Researcher: This site on cyclic pyranopterin monophosphate synthase from Salinibacter ruber is a helix with exposed hydrophobic side chains, flanked by a charged loop and a strand. How does a binder cover the greasy part while accommodating the polar groups around it?

The target is: MADPSTLTHPDPEGGVRMMDASQKSDSARTAVAAGRVHLGEEAFRRVREHDIEKGDVLTTAQIAGIMGAKQTDKLIPLCHDATINGVEVDFTFNEDEQAIDVRAFTKSFGVTGVEMEALTAVSVASLTIYDMCKSVTKDIRIGDVHLRAKTGGQSGNWKSKSEDTSPAES

The starting 63-residue minibinder is: MKSAKEELKSLIEEKKPDFKKVIEILSDNFLSPKTVKRLFKMAKNPKTKEQLSIILKKFIEVI

Backbone model:
């Protein structure tokens, strides 16, 4: 259970009035976000087999996700500009769901967290998978976009409840 | 005089871009080794090479 004092201590908006930087020190901060693109049997197979005419789906989506992370402050109006020291976007084929699991990891050394950058990376990568596969099927769904974990900052580390029972490696 | 971004723009807009050089500059500043490996694979594959130019031009604009 989260510490109640944590819920009342940090500014929940984080960036609206700009946290007083003189009261925060730079620190290492990371975030992991996840999402899922349901493709259905045909599109899933064609992505796996590199048989999508528009090009290399996962590499293109990976670059798009990185672009999204770096433009987060331009897309989310009250989000602060974070200096991002690393962005990784990865994919896993989910055979049971005929879907692509999308994961983004962001890190920075600074005074603001990078959760929104990870979420934006997942979202834009997912939209790119949609765009490249939409000629194959109309039934593509993007879903389950969520924060999986974060580290660092004044509020400390956090991991979603779905991640509590596994040390699964990140 | 020229920033890394301006150098990248010049390189990627050549008639036959030196993708190896572009990707190397990007790897030093902007991309993880895993992403760099995937970009080199695109550069070596004739079917994806043309698309790589489009992708990199757009990426360079936002860095």
């Amino acid at each position: 259970m989260a510490d109640p004092s944590t819920l009342t201590h940090p500014d929940p908006e984080g960036g609206v009035r700009m946290m007083d930087a003189s009261q925060k020190s730079d620190s290492a901060r990371t975030a992991v976000a996840a999402g899922r693109v349901h493709l259905g049997e045909e599109a899933f197979r064609r992505v796996r087999e590199h048989d999508i005419e528009k090009g290399d789906v996962l590499t293109t989506a990976q670059i798009a996700g990185i672009m999204g992370a770096k433009q987060t402050d331009k897309l989310i109006p009250l989000c602060h500009d974070a200096t991002i020291n690393g962005v990784e976007v990865d994919f896993t084929f989910n055979e049971d769901e005929q879907a692509i699991d999308v994961r983004a990891f962001t890190k920075s050394f600074g005074v603001t967290g990078v959760e929104m950058e990870a979420l934006t990376a997942v979202s834009v990568a997912s939209l790119t998978i949609y765009d490249m596969c939409k000629s194959v099927t109309k039934d593509i769904r993007i879903g389950d976009v969520h924060l999986r974990a974060k580290t660092g900052g004044q509020s400390g580390n956090w991991k979603s409840k779905s991640e509590d029972t596994s040390p699964a490696e990140s | 005089m020229k920033s890394a971004k301006e150098e990248l723009k010049s390189l990627i807009e050549e008639k036959k871009p030196d993708f190896k050089k572009v990707i190397e500059i990007l790897s030093d500043n902007f991309l993880s080794p895993k992403t760099v490996k995937r970009l080199f694979k695109m550069a070596k594959n004739p079917k994806t090479k043309e698309q790589l130019s489009i992708i990199l031009k757009k990426f360079i604009e936002v860095i």

Modeller: Every structure and change in binding here is predicted, not measured. I mark the target's residues as such; all others are the binder's.

Researcher: Does the design with K2→S, K34→L and Q51→L outperform the start?

Modeller: No, they are predicted to bind alike, so the start stays. In helix 3, L34 gives up a salt bridge to target D90, but R38 forms one, perhaps compensating. In helix 4, L51 trades a hydrogen bond to the backbone of target K54 for packing against target G55. Position 2 makes no lasting contact.

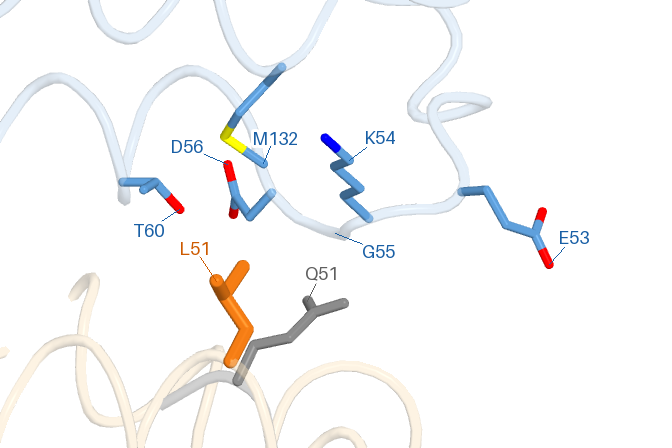
Q51→L near target K54 and G55, with the old side chain gray, the new one orange and target residues blue. Here and below, any dashes link polar atoms that lie close in one sampled model; some don't hold up in repeat predictions, and the text doesn't count them.

Researcher: K21→R, T35→D and I55→L would impair recognition. True?

Modeller: Not true; predicted recognition holds steady, and the edits are dropped. In helix 3, D35 still rests against target Q62 and adds a hydrogen bond to it. In helix 4, L55 covers target T60 and I63 as isoleucine does. Position 21 is off the interface.

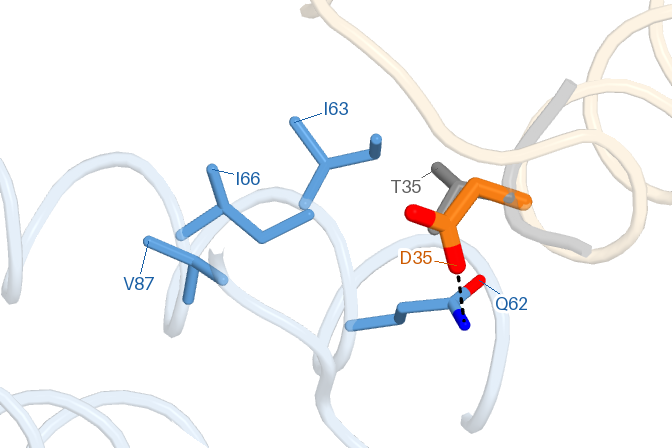
T35→D beside target Q62, I63 and I66.

Researcher: Does T35→D with F59→L make a weaker binder?

Modeller: Not weaker, just equivalent in the prediction, so the start remains. D35 hydrogen-bonds to target Q62 and the backbone of target V89. In helix 4, the smaller L59 keeps target I63 and M67 but loses target I66, which L31 and D35 now touch. Gains and losses may cancel.

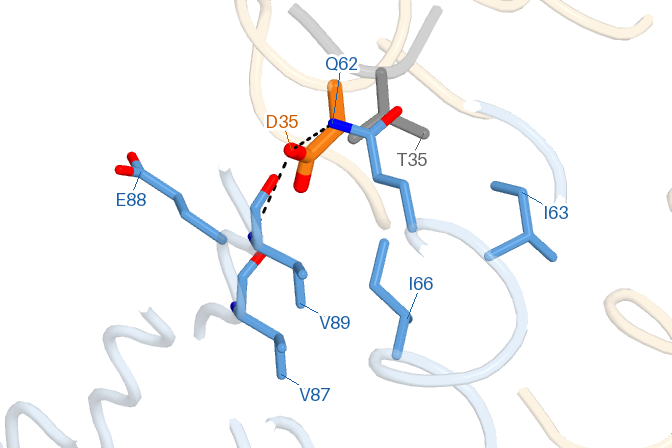
T35→D with target Q62, I66 and V89.

Researcher: In which direction do F30→Q, Q51→Y and I55→H push binding?

Modeller: Sharply downward, as modelled, and they are discarded. No reliable bound arrangement emerges, so new contacts cannot be read. Replacing I55, which lies against target T60 and I63, with a more polar ring could spoil the packing, but bulky Y51 or the loop edit at 30 could also be responsible.

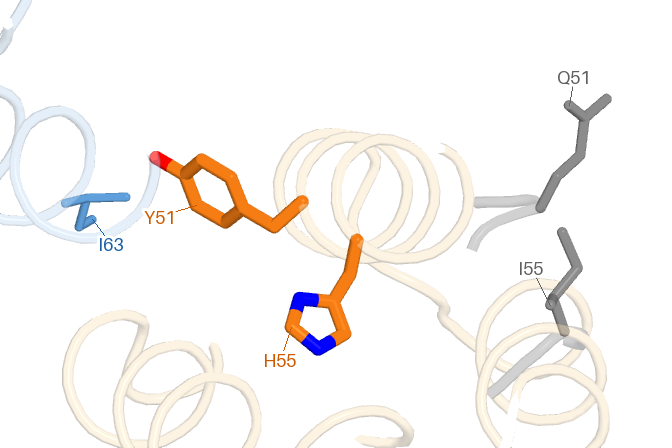
Q51→Y and I55→H near target I63, with the old binder laid onto the new pose.

Researcher: Do K34→L, T35→D and I60→V outperform the start?

Modeller: No, the design is predicted to underperform and is set aside. The salt bridge to target D90 disappears, and D35, though bonded to target Q62, puts a negative charge near that same aspartate. L39 also leaves target I63. Repulsion is plausible, since K34→L and T35→D are each tolerated in other company, though V60 could matter without touching the target.

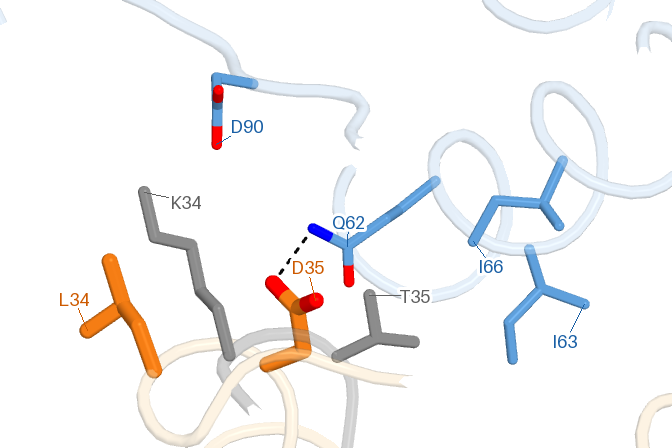
T35→D and K34→L with target Q62 and D90.

Researcher: L31→D, K34→S and Q51→E would impair recognition. Is that so?

Modeller: No, predicted recognition improves, making this the best design so far. Loop residue 31, which only grazes the target as leucine, now forms a salt bridge with target K107. S34 replaces lysine's salt bridge with hydrogen bonds to target Q62 and D90. E51 leaves the backbone of target K54 to lie against target G55, hydrogen-bonding to target T60 and the backbone of target D56. A carboxylate suits such hydroxyl and amide donors, but no edit can be credited alone.

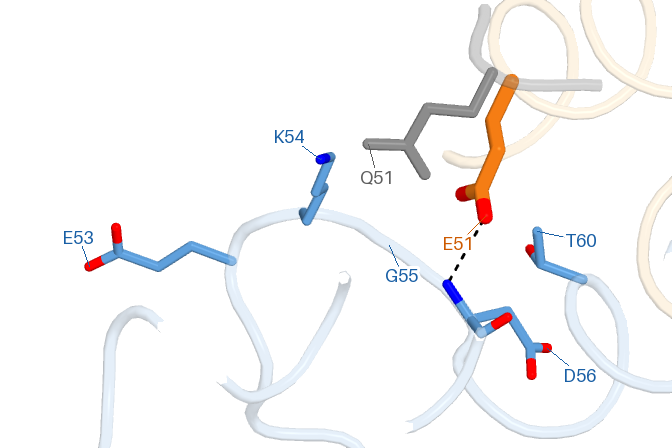
Q51→E among target G55, D56 and T60.

Researcher: Might adding S32→Y and V62→L weaken that binder?

Modeller: Yes, it is predicted to be weaker, so neither is kept. Loop residue 32 moves from target E88 to target I66 and K70, hydrogen-bonding to the lysine. In helix 4, L62 touches target M67 and Q71 just as valine does. These contacts do not explain the decline.

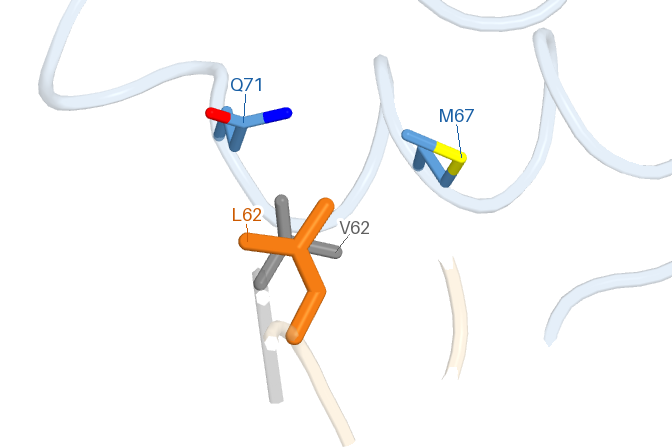
V62→L beside target M67 and Q71.

Researcher: Which way do K2→S, F40→S and E51→T push binding?

Modeller: Nowhere; computed binding stays put, as does the best design so far. Positions 2 and 40 are off the interface. The shorter T51 loses glutamate's hydrogen bonds and only brushes target K54, while binder I63 gains contact with target K70. Those bonds seem dispensable here.

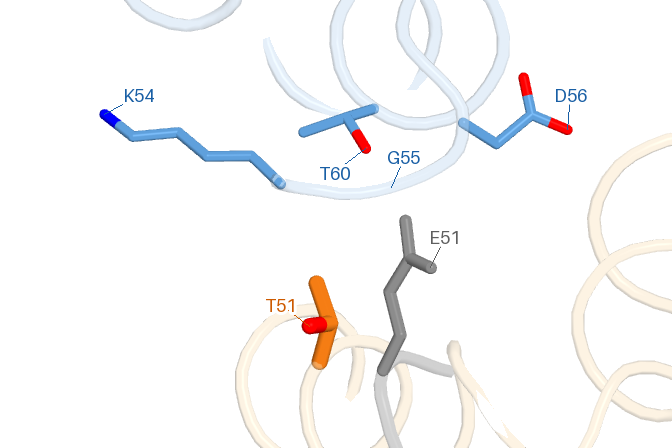
E51→T near target K54, D56 and T60.

Researcher: Does S32→Y with T48→R outperform the best design so far?

Modeller: Yes, by a large predicted margin, and both edits carry forward. Y32 exchanges target E88 for target I66, a hydrophobic partner for its ring. Loop residue 48, previously out of contact, now reaches along target G55 and hydrogen-bonds to the backbone of target I52, as arginine's long, donor-rich side chain allows. Since Y32 also appears in a losing design, the difference may lie in gaining R48, retaining V62, or both.

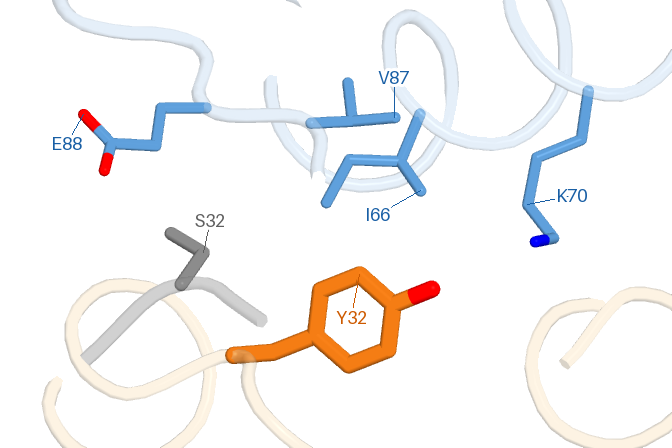
S32→Y with target I66, K70 and E88.

Researcher: S34→L would impair recognition. True?

Modeller: True, according to the prediction, so serine stays. Leucine leans on target E88 but cannot replace serine's hydrogen bond to target Q62. This polar edge seems to prefer serine here, although the earlier design pairing L34 with an R38 salt bridge suggests that context matters.

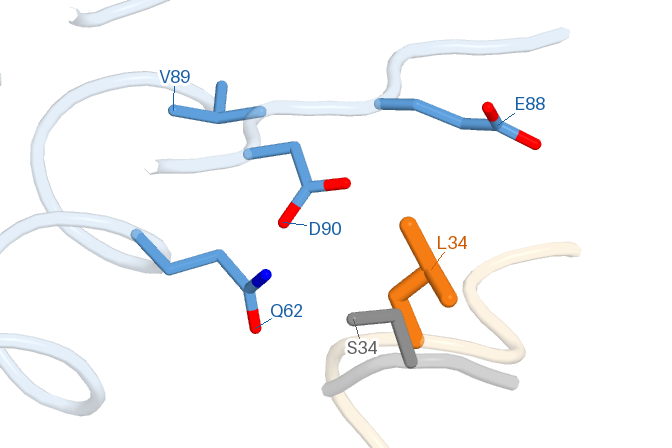
S34→L near target Q62, E88 and D90.

Researcher: Could you tell me whether K41→N weakens binding?

Modeller: It is expected to be equivalent, and is not adopted. Neither side chain at this helix 3 position holds a target contact. Nearby R38 gains packing against target L58 and Q62, without evident benefit.

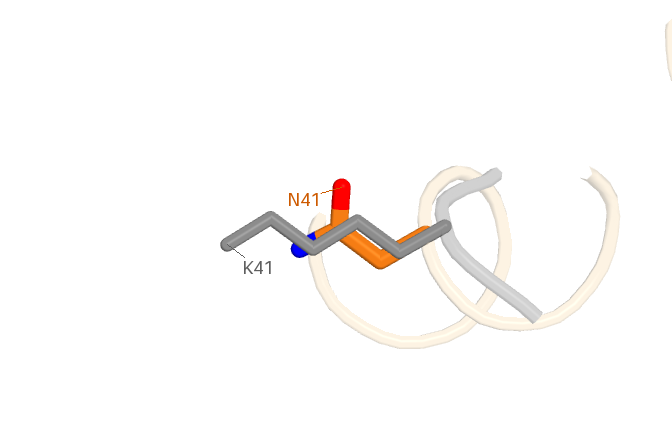
K41→N, with no target residue close enough to be drawn.

Researcher: Where do L39→F, M42→S and E51→T send binding?

Modeller: Far downward in the prediction, so all are dropped. F39 keeps leucine's contact with target I63, but S42 loses methionine's packing against target D56 and T59. T51 swaps glutamate's contacts for a bond to the backbone of target K54. Because E51→T is tolerated earlier, I suspect the helix 3 edits: a gap at 42, extra bulk at 39, or both.

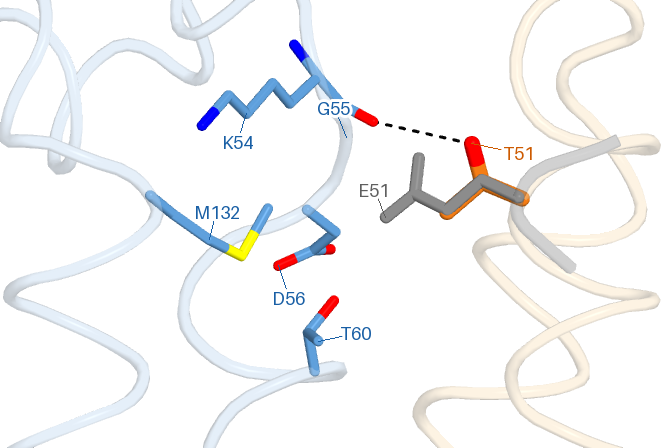
E51→T with target K54, G55, D56 and T60.

Researcher: Does I55→L alone outperform the best design so far?

Modeller: Yes, slightly, as modelled, and it is kept. Both isomers cover target T60 and I63, but Y32 and the backbone of V62 now hydrogen-bond to target K70. Different branching may subtly reseat the binder, a small benefit not apparent alongside K21→R and T35→D.

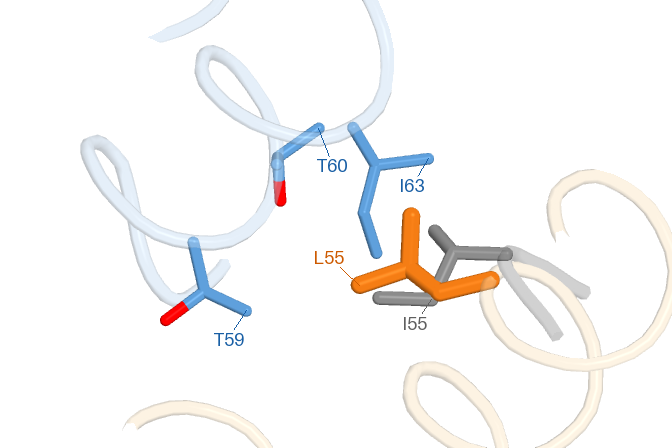
I55→L beside target T59, T60 and I63.

Researcher: L11→M, K49→S and K58→I would impair recognition. True?

Modeller: True, though the predicted loss is slight; they are not kept. Positions 11 and 49 have no stable target contact. In helix 4, K58 lies against target M67, whereas I58 only skims target I63 and M67, perhaps lacking lysine's reach. R48 also slips off target G55.

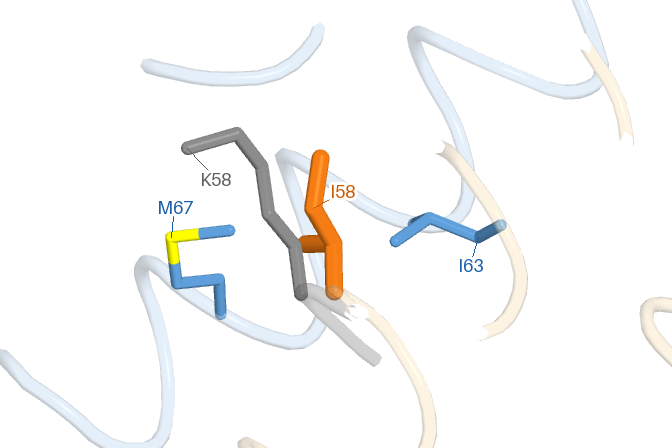
K58→I near target I63 and M67.

Researcher: Which design is best overall?

Modeller: The one carrying L31→D, S32→Y, K34→S, T48→R, Q51→E and I55→L. It is predicted to bind far better than the start, with a confidently modelled interface, although D31's salt bridge is no longer among its contacts.

Its sequence is: MKSAKEELKSLIEEKKPDFKKVIEILSDNFDYPSTVKRLFKMAKNPKRKEELSILLKKFIEVI

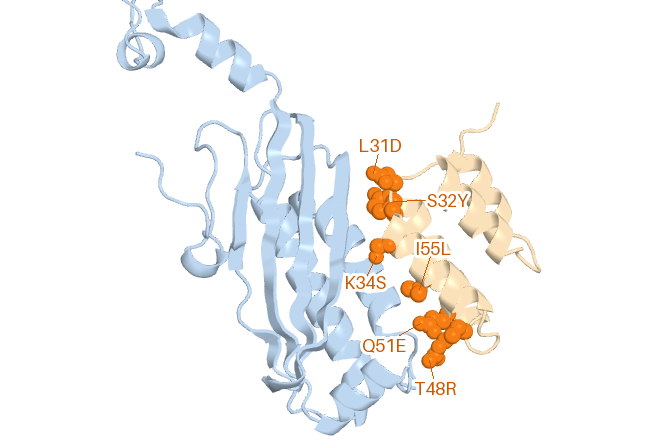
The final complex, with the target pale blue, the binder pale orange and side chains that differ from the start as orange spheres.

Researcher: What does this target want from a binder?

Modeller: The predictions favor nonpolar cover along the target helix: M42 on target T59, L55 and F59 around target I63, and V62 and the long K58 side chain on target M67. Around that core they favor hydrogen bonding, from small polar S34 and T35 to target Q62, from aromatic Y32 to target K70, and from far-reaching R48 to the target loop's backbone. E51 also engages that loop, but its position appears more forgiving.

They disfavor leucine in place of S34. Less certainly, because these edits come in groups, they argue against histidine at 55, shrinking 42 while enlarging 39, leucine at 62, and an uncompensated acid beside target D90.